User: The target is a C-type lectin domain-containing protein from Caenorhabditis.

Target sequence: MLLKQLVLTFTISIGLASSACFDNGDKEIQGGCYKFVPQKLTWDDARNWCHYQNPVTASYLAYVPNQFTSNFLASYARSAFGTDDGNFWIGLSRSSNGSWTWDNGFPVGWTNFGPQNGQNYGAESIVNAKWNAYGSSDKYFFVCSYDPAAPPTFPPPQSTTTSSPVAVSTQAVPTTTV

Starting minibinder: NNPSPGMALDELMQQMREWRDEFLRETDPGARDALKREIRDFLDARIEYLRSQGKSVEVNERIKTAVMERLSQ

The predicted pose of the binder on its target:
């Protein structure tokens, strides 16, 4: 009886919560919300679209922190975009100094890159969830992501130091919504 | 033409985008404050309406909190 209740409680906890997302079509993945946008835009236009569209909280081109999220996005992209192949933009871009960054400002940790080239904008393959770099004039479908919990605050860094407070608060909000 | 507190969530998102754009265009501090109050009052009315219908209000409470904080920036 206790073991059955523990298993049931664990199962209920995994599947109990209804979606916390702010839109019916958005997918909740490990506490983040993901919006699949079936509109082909350049990376910059897709980024601006993600920043503008969400009237509730800050929204970015998709943050993809692990293999589970990457695989989940590729799987849902097939039905959301109506295709079994192709690419969609994620929040990765490479600055002129060669460093990759996430649009939401989180540090780049785990990655799923294929071979790099001279291009600066990250997209995920629907077929295999691998990431490749593409050009500033390429147009793809895209995915936005946002944190549905509590008002936008500076998220804690992945490390114990507070030395990187910068990227989240200043880039996403005032310029793109005007 | 007043928005209904019982509107569908996607209709709410469209209304919220229109209010945000109005807020960003407005430069008079008093008018901005009045618009913030209008938005807060609507979201409060929506939450009370949903509660009176026996519906969950958790998503709408998070929406209100996030929107009101963002408009205060």
């Amino acid at each position: 009886m206790l073991l059955k209740q523990l298993v049931l409680t664990f199962t209920i906890s995994i599947g109990l919560a209804s979606s916390a997302c702010f839109d019916n079509g958005d997918k909740e993945i490990q506490g983040g919300c993901y919006k699949f946008v079936p509109q082909k835009l350049t990376w910059d236009d897709a980024r601006n679209w993600c920043h503008y569209q969400n009237p509730v909280t800050a929204s970015y081109l998709a943050y993809v922190p692990n293999q589970f999220t990457s695989n989940f996005l590729a799987s849902y992209a097939r039905s959301a975009f109506g295709t079994d192949d192709g690419n969609f933009w994620i929040g990765l871009s490479r600055s002129s100094n060669g460093s990759w960054t996430w649009d939401n400002g989180f540090p780049v940790g785990w990655t799923n890159f294929g071979p790099q080239n001279g291009q600066n904008y990250g997209a995920e393959s629907i077929v295999n969830a691998k990431w490749n770099a593409y050009g500033s004039s390429d147009k793809y479908f895209f995915v936005c992501s946002y944190d549905p919990a509590a008002p936008p605050t500076f998220p804690p860094p992945q490390s114990t130091t507070t030395s990187s407070p910068v990227a989240v608060s200043t880039q996403a909000v005032p310029t793109t919504t005007v | 033409n007043n928005p209904s507190p019982g509107m569908a969530l996607d209709e709410l998102m469209q209304q919220m985008r229109e209010w945000r754009d109005e807020f960003l265009r407005e430069t008079d501090p008093g008018a901005r404050d009045a618009l913030k109050r209008e938005i807060r009052d609507f979201l409060d009315a929506r939450i009370e309406y949903l509660r009176s219908q026996g519906k969950s209000v958790e998503v709408n409470e998070r929406i209100k909190t996030a929107v009101m904080e963002r408009l205060s920036q």

Reply: Every structure and every shift in binding described here is a computed prediction, unconfirmed by measurement.

User: In binder helix 3, Arg70 hydrogen-bonds to the backbone of target Asn54 and Thr57 and rests against Thr57. What does Arg70Gln do?

Reply: It scores below the starting sequence. The binder shifts, and Gln70 lies against target Pro152, Thr153 and Phe154. Glutamine is probably too short to make arginine's backbone bonds.

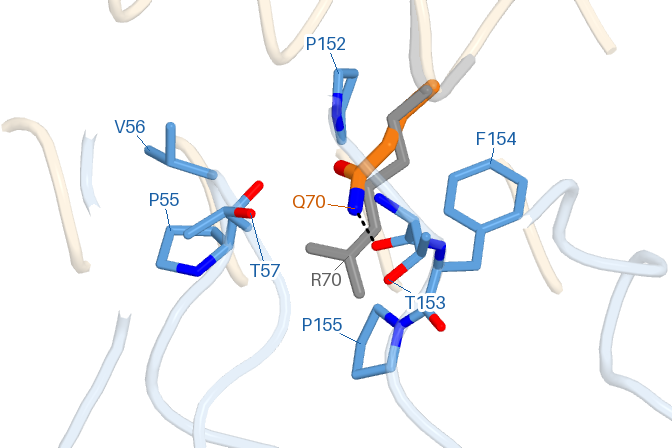
Arg70Gln near target Thr57 and Pro152 to Phe154, with the old side chain gray, the new one orange and target residues blue. The close-ups each come from a single predicted structure, whose polar contacts are dashed; the description keeps to bonds found in a majority of the models.

User: Met16, in binder helix 1, sits against target Pro55. How does Met16Leu fare?

Reply: It is expected to enhance affinity and becomes the parent sequence for the following variants. Leu16 keeps the Pro55 contact, while a few contacts elsewhere come and go. Leucine is less flexible than methionine and may settle against the proline ring more readily.

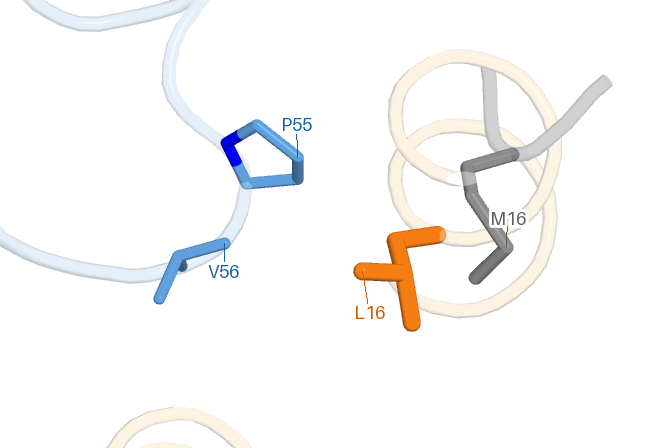
Met16Leu beside target Pro55 and Val56.

User: And Leu16Tyr, at that same contact with target Pro55?

Reply: This variant scores far below the parent sequence. No reliable binding arrangement emerges, perhaps because the aromatic ring is too bulky here.

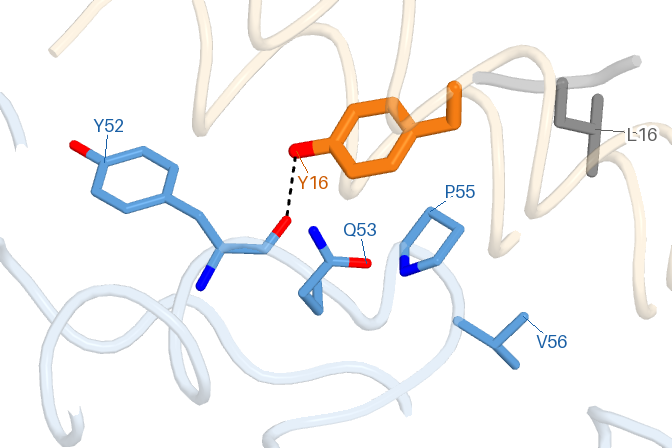
Leu16Tyr near target Tyr52, Gln53, Pro55 and Val56.

User: Arg17 in binder helix 1 touches target Tyr52, Gln53 and Pro55, hydrogen-bonding to both the backbone and side chain of Gln53. What about Arg17Val?

Reply: The mutation is expected to reduce affinity. The binder repositions, and valine touches Tyr52 and Pro55 but cannot bond to Gln53, which may be part of the cost.

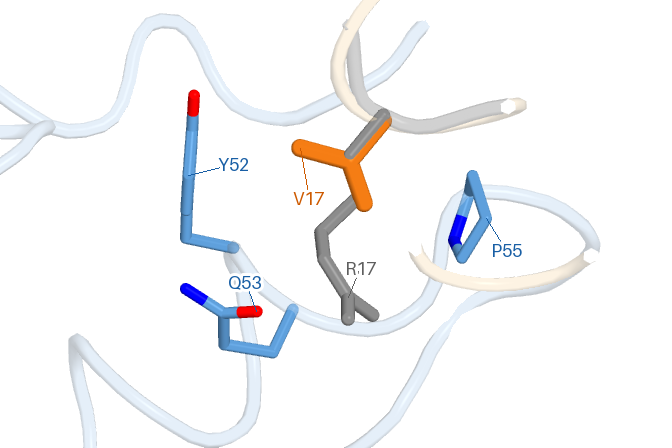
Arg17Val with target Tyr52, Gln53 and Pro55, the old binder overlaid on the new pose.

User: What if that arginine becomes alanine, Arg17Ala?

Reply: It scores far below the parent sequence. Ala17 only grazes target Pro55, so a methyl group seems too small to engage this surface.

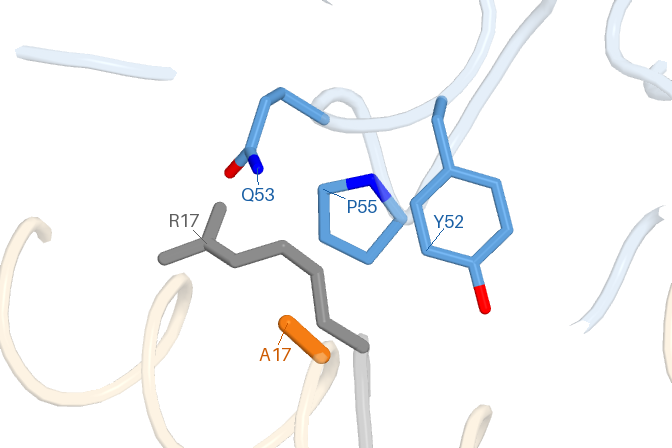
Arg17Ala facing target Tyr52, Gln53 and Pro55.

User: And Arg17Glu?

Reply: Affinity is expected to fall sharply, and the binder's placement becomes uncertain. Glutamate reverses the charge and cannot donate hydrogen bonds, plausibly a poor match for the backbone carbonyl of target Gln53.

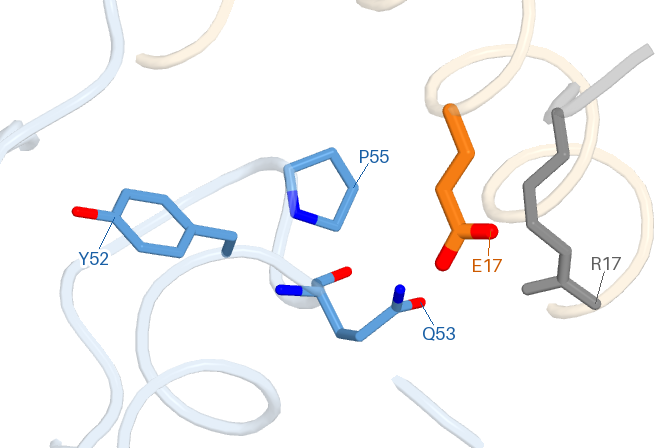
Arg17Glu near target Tyr52, Gln53 and Pro55.

User: Glu69 in binder helix 3 leans on target Pro152. What happens with Glu69Asp?

Reply: It scores about level with the parent sequence, so Glu69 stays. The binder shifts and the shorter aspartate just brushes Pro152, suggesting that this contact contributes little.

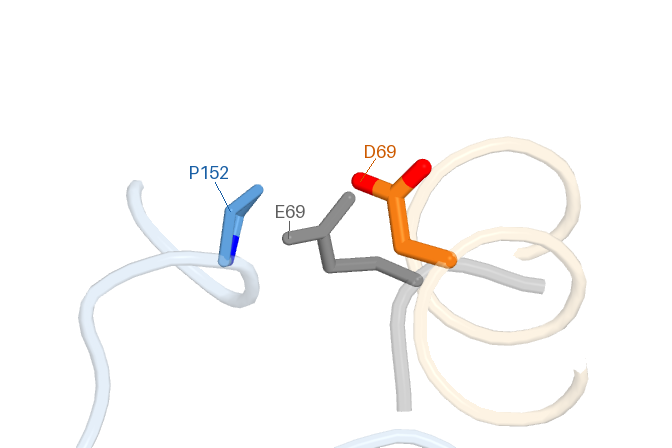
Glu69Asp beside target Pro152.

User: Arg20 in binder helix 1 lies against target Tyr52 and hydrogen-bonds to its backbone. How does Arg20Met compare?

Reply: It is expected to reduce affinity greatly, and no dependable complex is predicted. Methionine retains a long, flexible chain but lacks arginine's hydrogen-bond donors, which probably help anchor the helix.

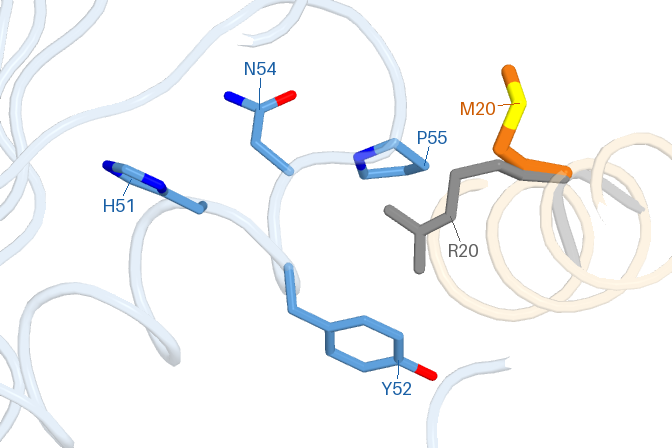
Arg20Met overlaid on the earlier pose, near target His51, Tyr52 and Asn54.

User: Binder Arg70 currently bonds to the backbone of target Asn54 and touches Thr57. What does Arg70Tyr do?

Reply: The variant scores far below the parent sequence. The binder moves, Tyr70 meets target Phe154, and binder Val67 loses target Val56. Like glutamine, tyrosine seems unable to hold this end of the helix at the Asn54 to Thr57 loop.

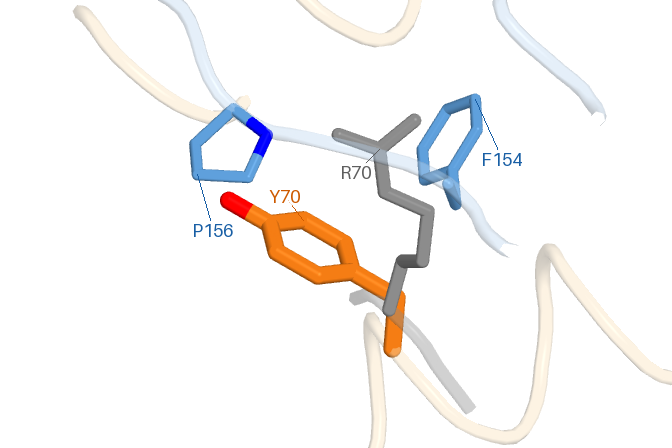
Arg70Tyr near target Phe154 and Pro156, the old binder overlaid on the new pose.

User: Back at binder Arg17, with its bonds to target Gln53, what about Arg17Gln?

Reply: It scores far below the parent sequence. Yet Gln17 keeps both kinds of hydrogen bond to Gln53 and still touches target Pro55. The contacts do not explain so large a drop, though arginine's charge or reach may matter.

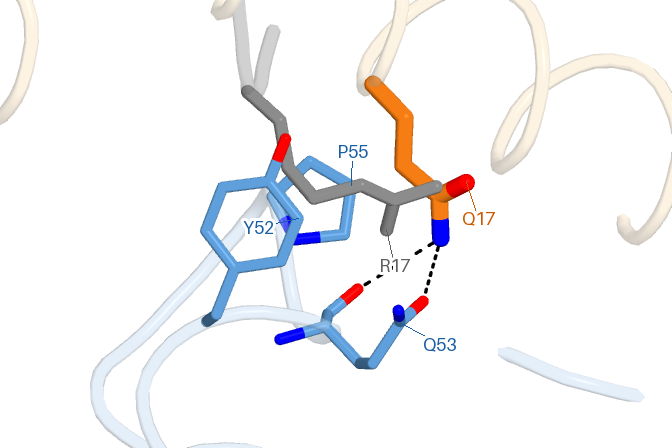
Arg17Gln alongside target Tyr52, Gln53 and Pro55.

User: Binder Leu16 rests on target Pro55. How does Leu16Phe fare?

Reply: This mutation is expected to reduce affinity steeply, with no trustworthy placement of the binder. Tyrosine behaves alike, which points to the ring's bulk more than to tyrosine's hydroxyl.

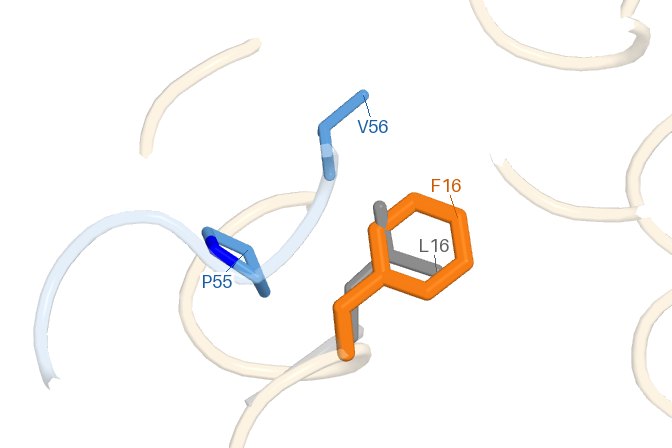
Leu16Phe overlaid on the earlier pose, beside target Pro55 and Val56.

User: Leu9 in binder helix 1 lightly contacts target Phe22, Asp23 and Asn24. What about Leu9Gln?

Reply: It scores above the parent sequence and is carried forward with Met16Leu. Gln9 hydrogen-bonds to the Phe22 backbone, and an amide likely suits this largely polar loop better than leucine. Elsewhere, binder Met13, Arg20 and Asp21 gain contacts with target Phe22, Asn54 and Tyr52, respectively, while binder Arg17 loses Tyr52 and its bond to the Gln53 side chain.

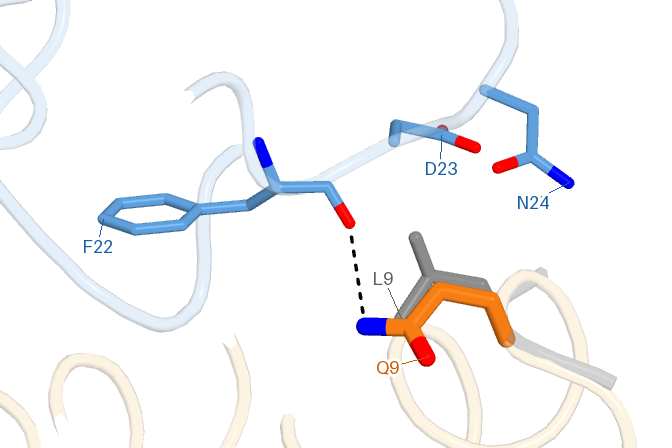
Leu9Gln beside target Phe22, Asp23 and Asn24.

User: Binder Arg17 still bonds to the backbone of target Gln53 and touches Gln53 and Pro55. What does Arg17Lys do?

Reply: It is expected to reduce affinity. Lysine preserves the charge and both packing contacts but loses the hydrogen bond, so positive charge alone appears insufficient.

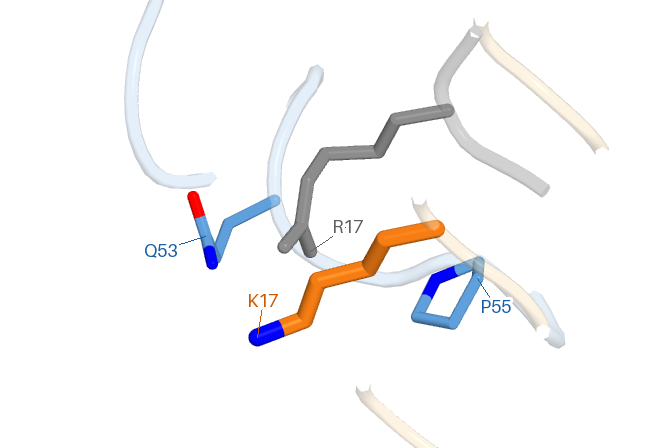
Arg17Lys with target Gln53 and Pro55.

User: Arg62 in binder helix 3 contacts target Ala20 and hydrogen-bonds to its backbone. How does Arg62Leu compare?

Reply: It scores far below the parent sequence. Leu62 scarcely reaches Ala20, and the loss of both length and hydrogen bonding is the likely cause.

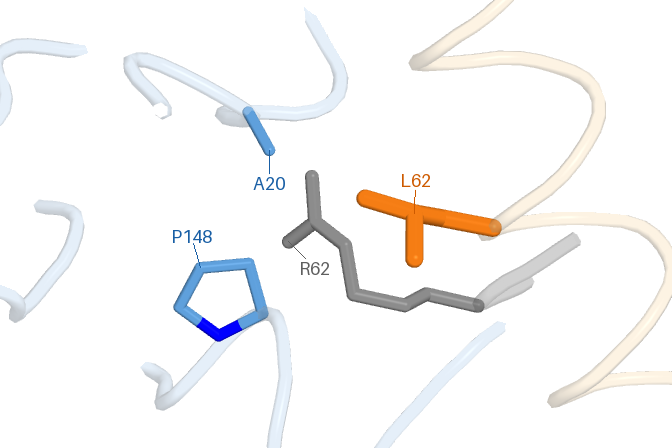
Arg62Leu near target Ala20 and Pro148.

User: And Arg62Tyr, replacing the same arginine?

Reply: A large reduction in affinity is expected. Tyr62 lies against target Phe22, Val56, Pro148 and Ala149 and bonds to the Ala150 backbone. These contacts apparently do not compensate for losing arginine, and binder Arg20 also gives up its bond to target Asn54.

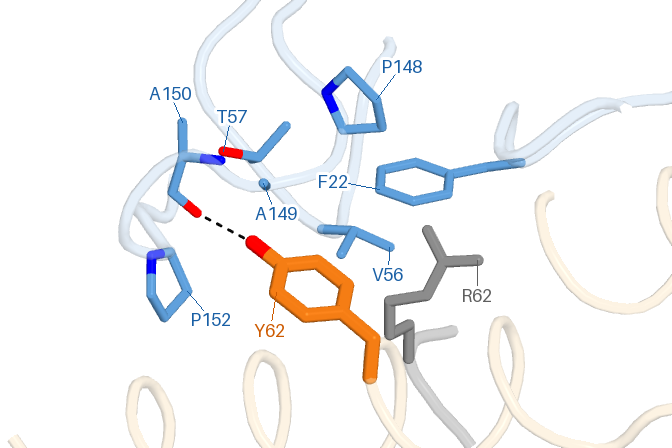
Arg62Tyr among target Phe22, Val56 and Pro148 to Ala150.

User: Ala66 in binder helix 3 touches target Val56. What happens with Ala66Asn?

Reply: The variant scores above the parent sequence and replaces it. Asn66 still touches Val56. Binder Arg62 gains contact with target Phe22, and binder Arg20 trades its bond to the target Asn54 backbone for one to the Tyr52 side chain. The benefit may be indirect, since Asn66's own contacts do not explain it.

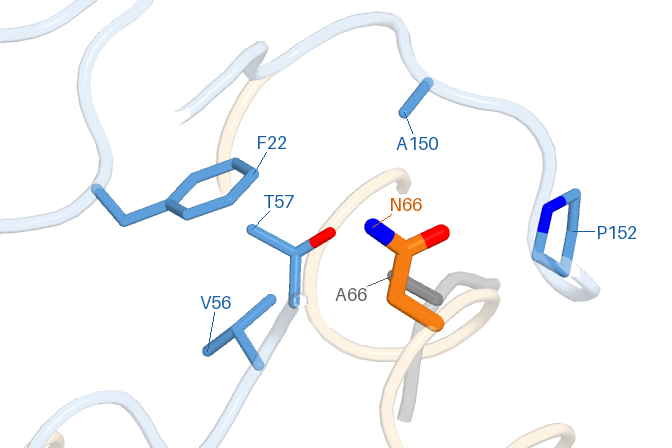
Ala66Asn near target Phe22, Val56 and Thr57.

User: Which design is best overall, and what does this target want from a binder?

Reply: Leu9Gln/Met16Leu/Ala66Asn ranks highest, scoring far above the start with a confidently predicted interface.

Its sequence: NNPSPGMAQDELMQQLREWRDEFLRETDPGARDALKREIRDFLDARIEYLRSQGKSVEVNERIKTNVMERLSQ

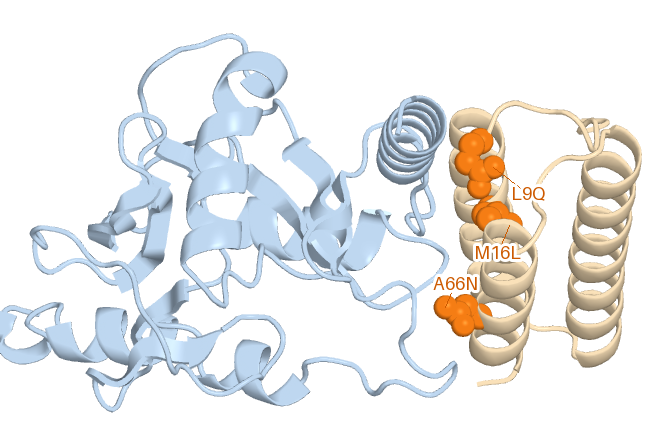
The final complex, with the target pale blue, the binder pale orange and the Leu9Gln/Met16Leu/Ala66Asn side chains as orange spheres.

The predictions favor a nonpolar center surrounded by hydrogen bonds to the target backbone. Binder Met13, Leu16, Val59, Ile63 and Val67 cover the patch formed by target Phe22, Pro55 and Val56. Of these binder positions only 16 is varied, and leucine does best there. Around them, glutamine is favored at 9 and asparagine at 66, while 69 accepts either acidic residue.

Arginine is preferred at binder positions 17, 20, 62 and 70. In the final model, the first three bond to the backbone of target Gln53, Tyr52 and Pro148, respectively, and Arg70 rests against target Thr57. The predictions argue against aromatic rings at 16 and against replacing these arginines, even with a residue that keeps the charge, keeps the hydrogen bonds or touches more of the target.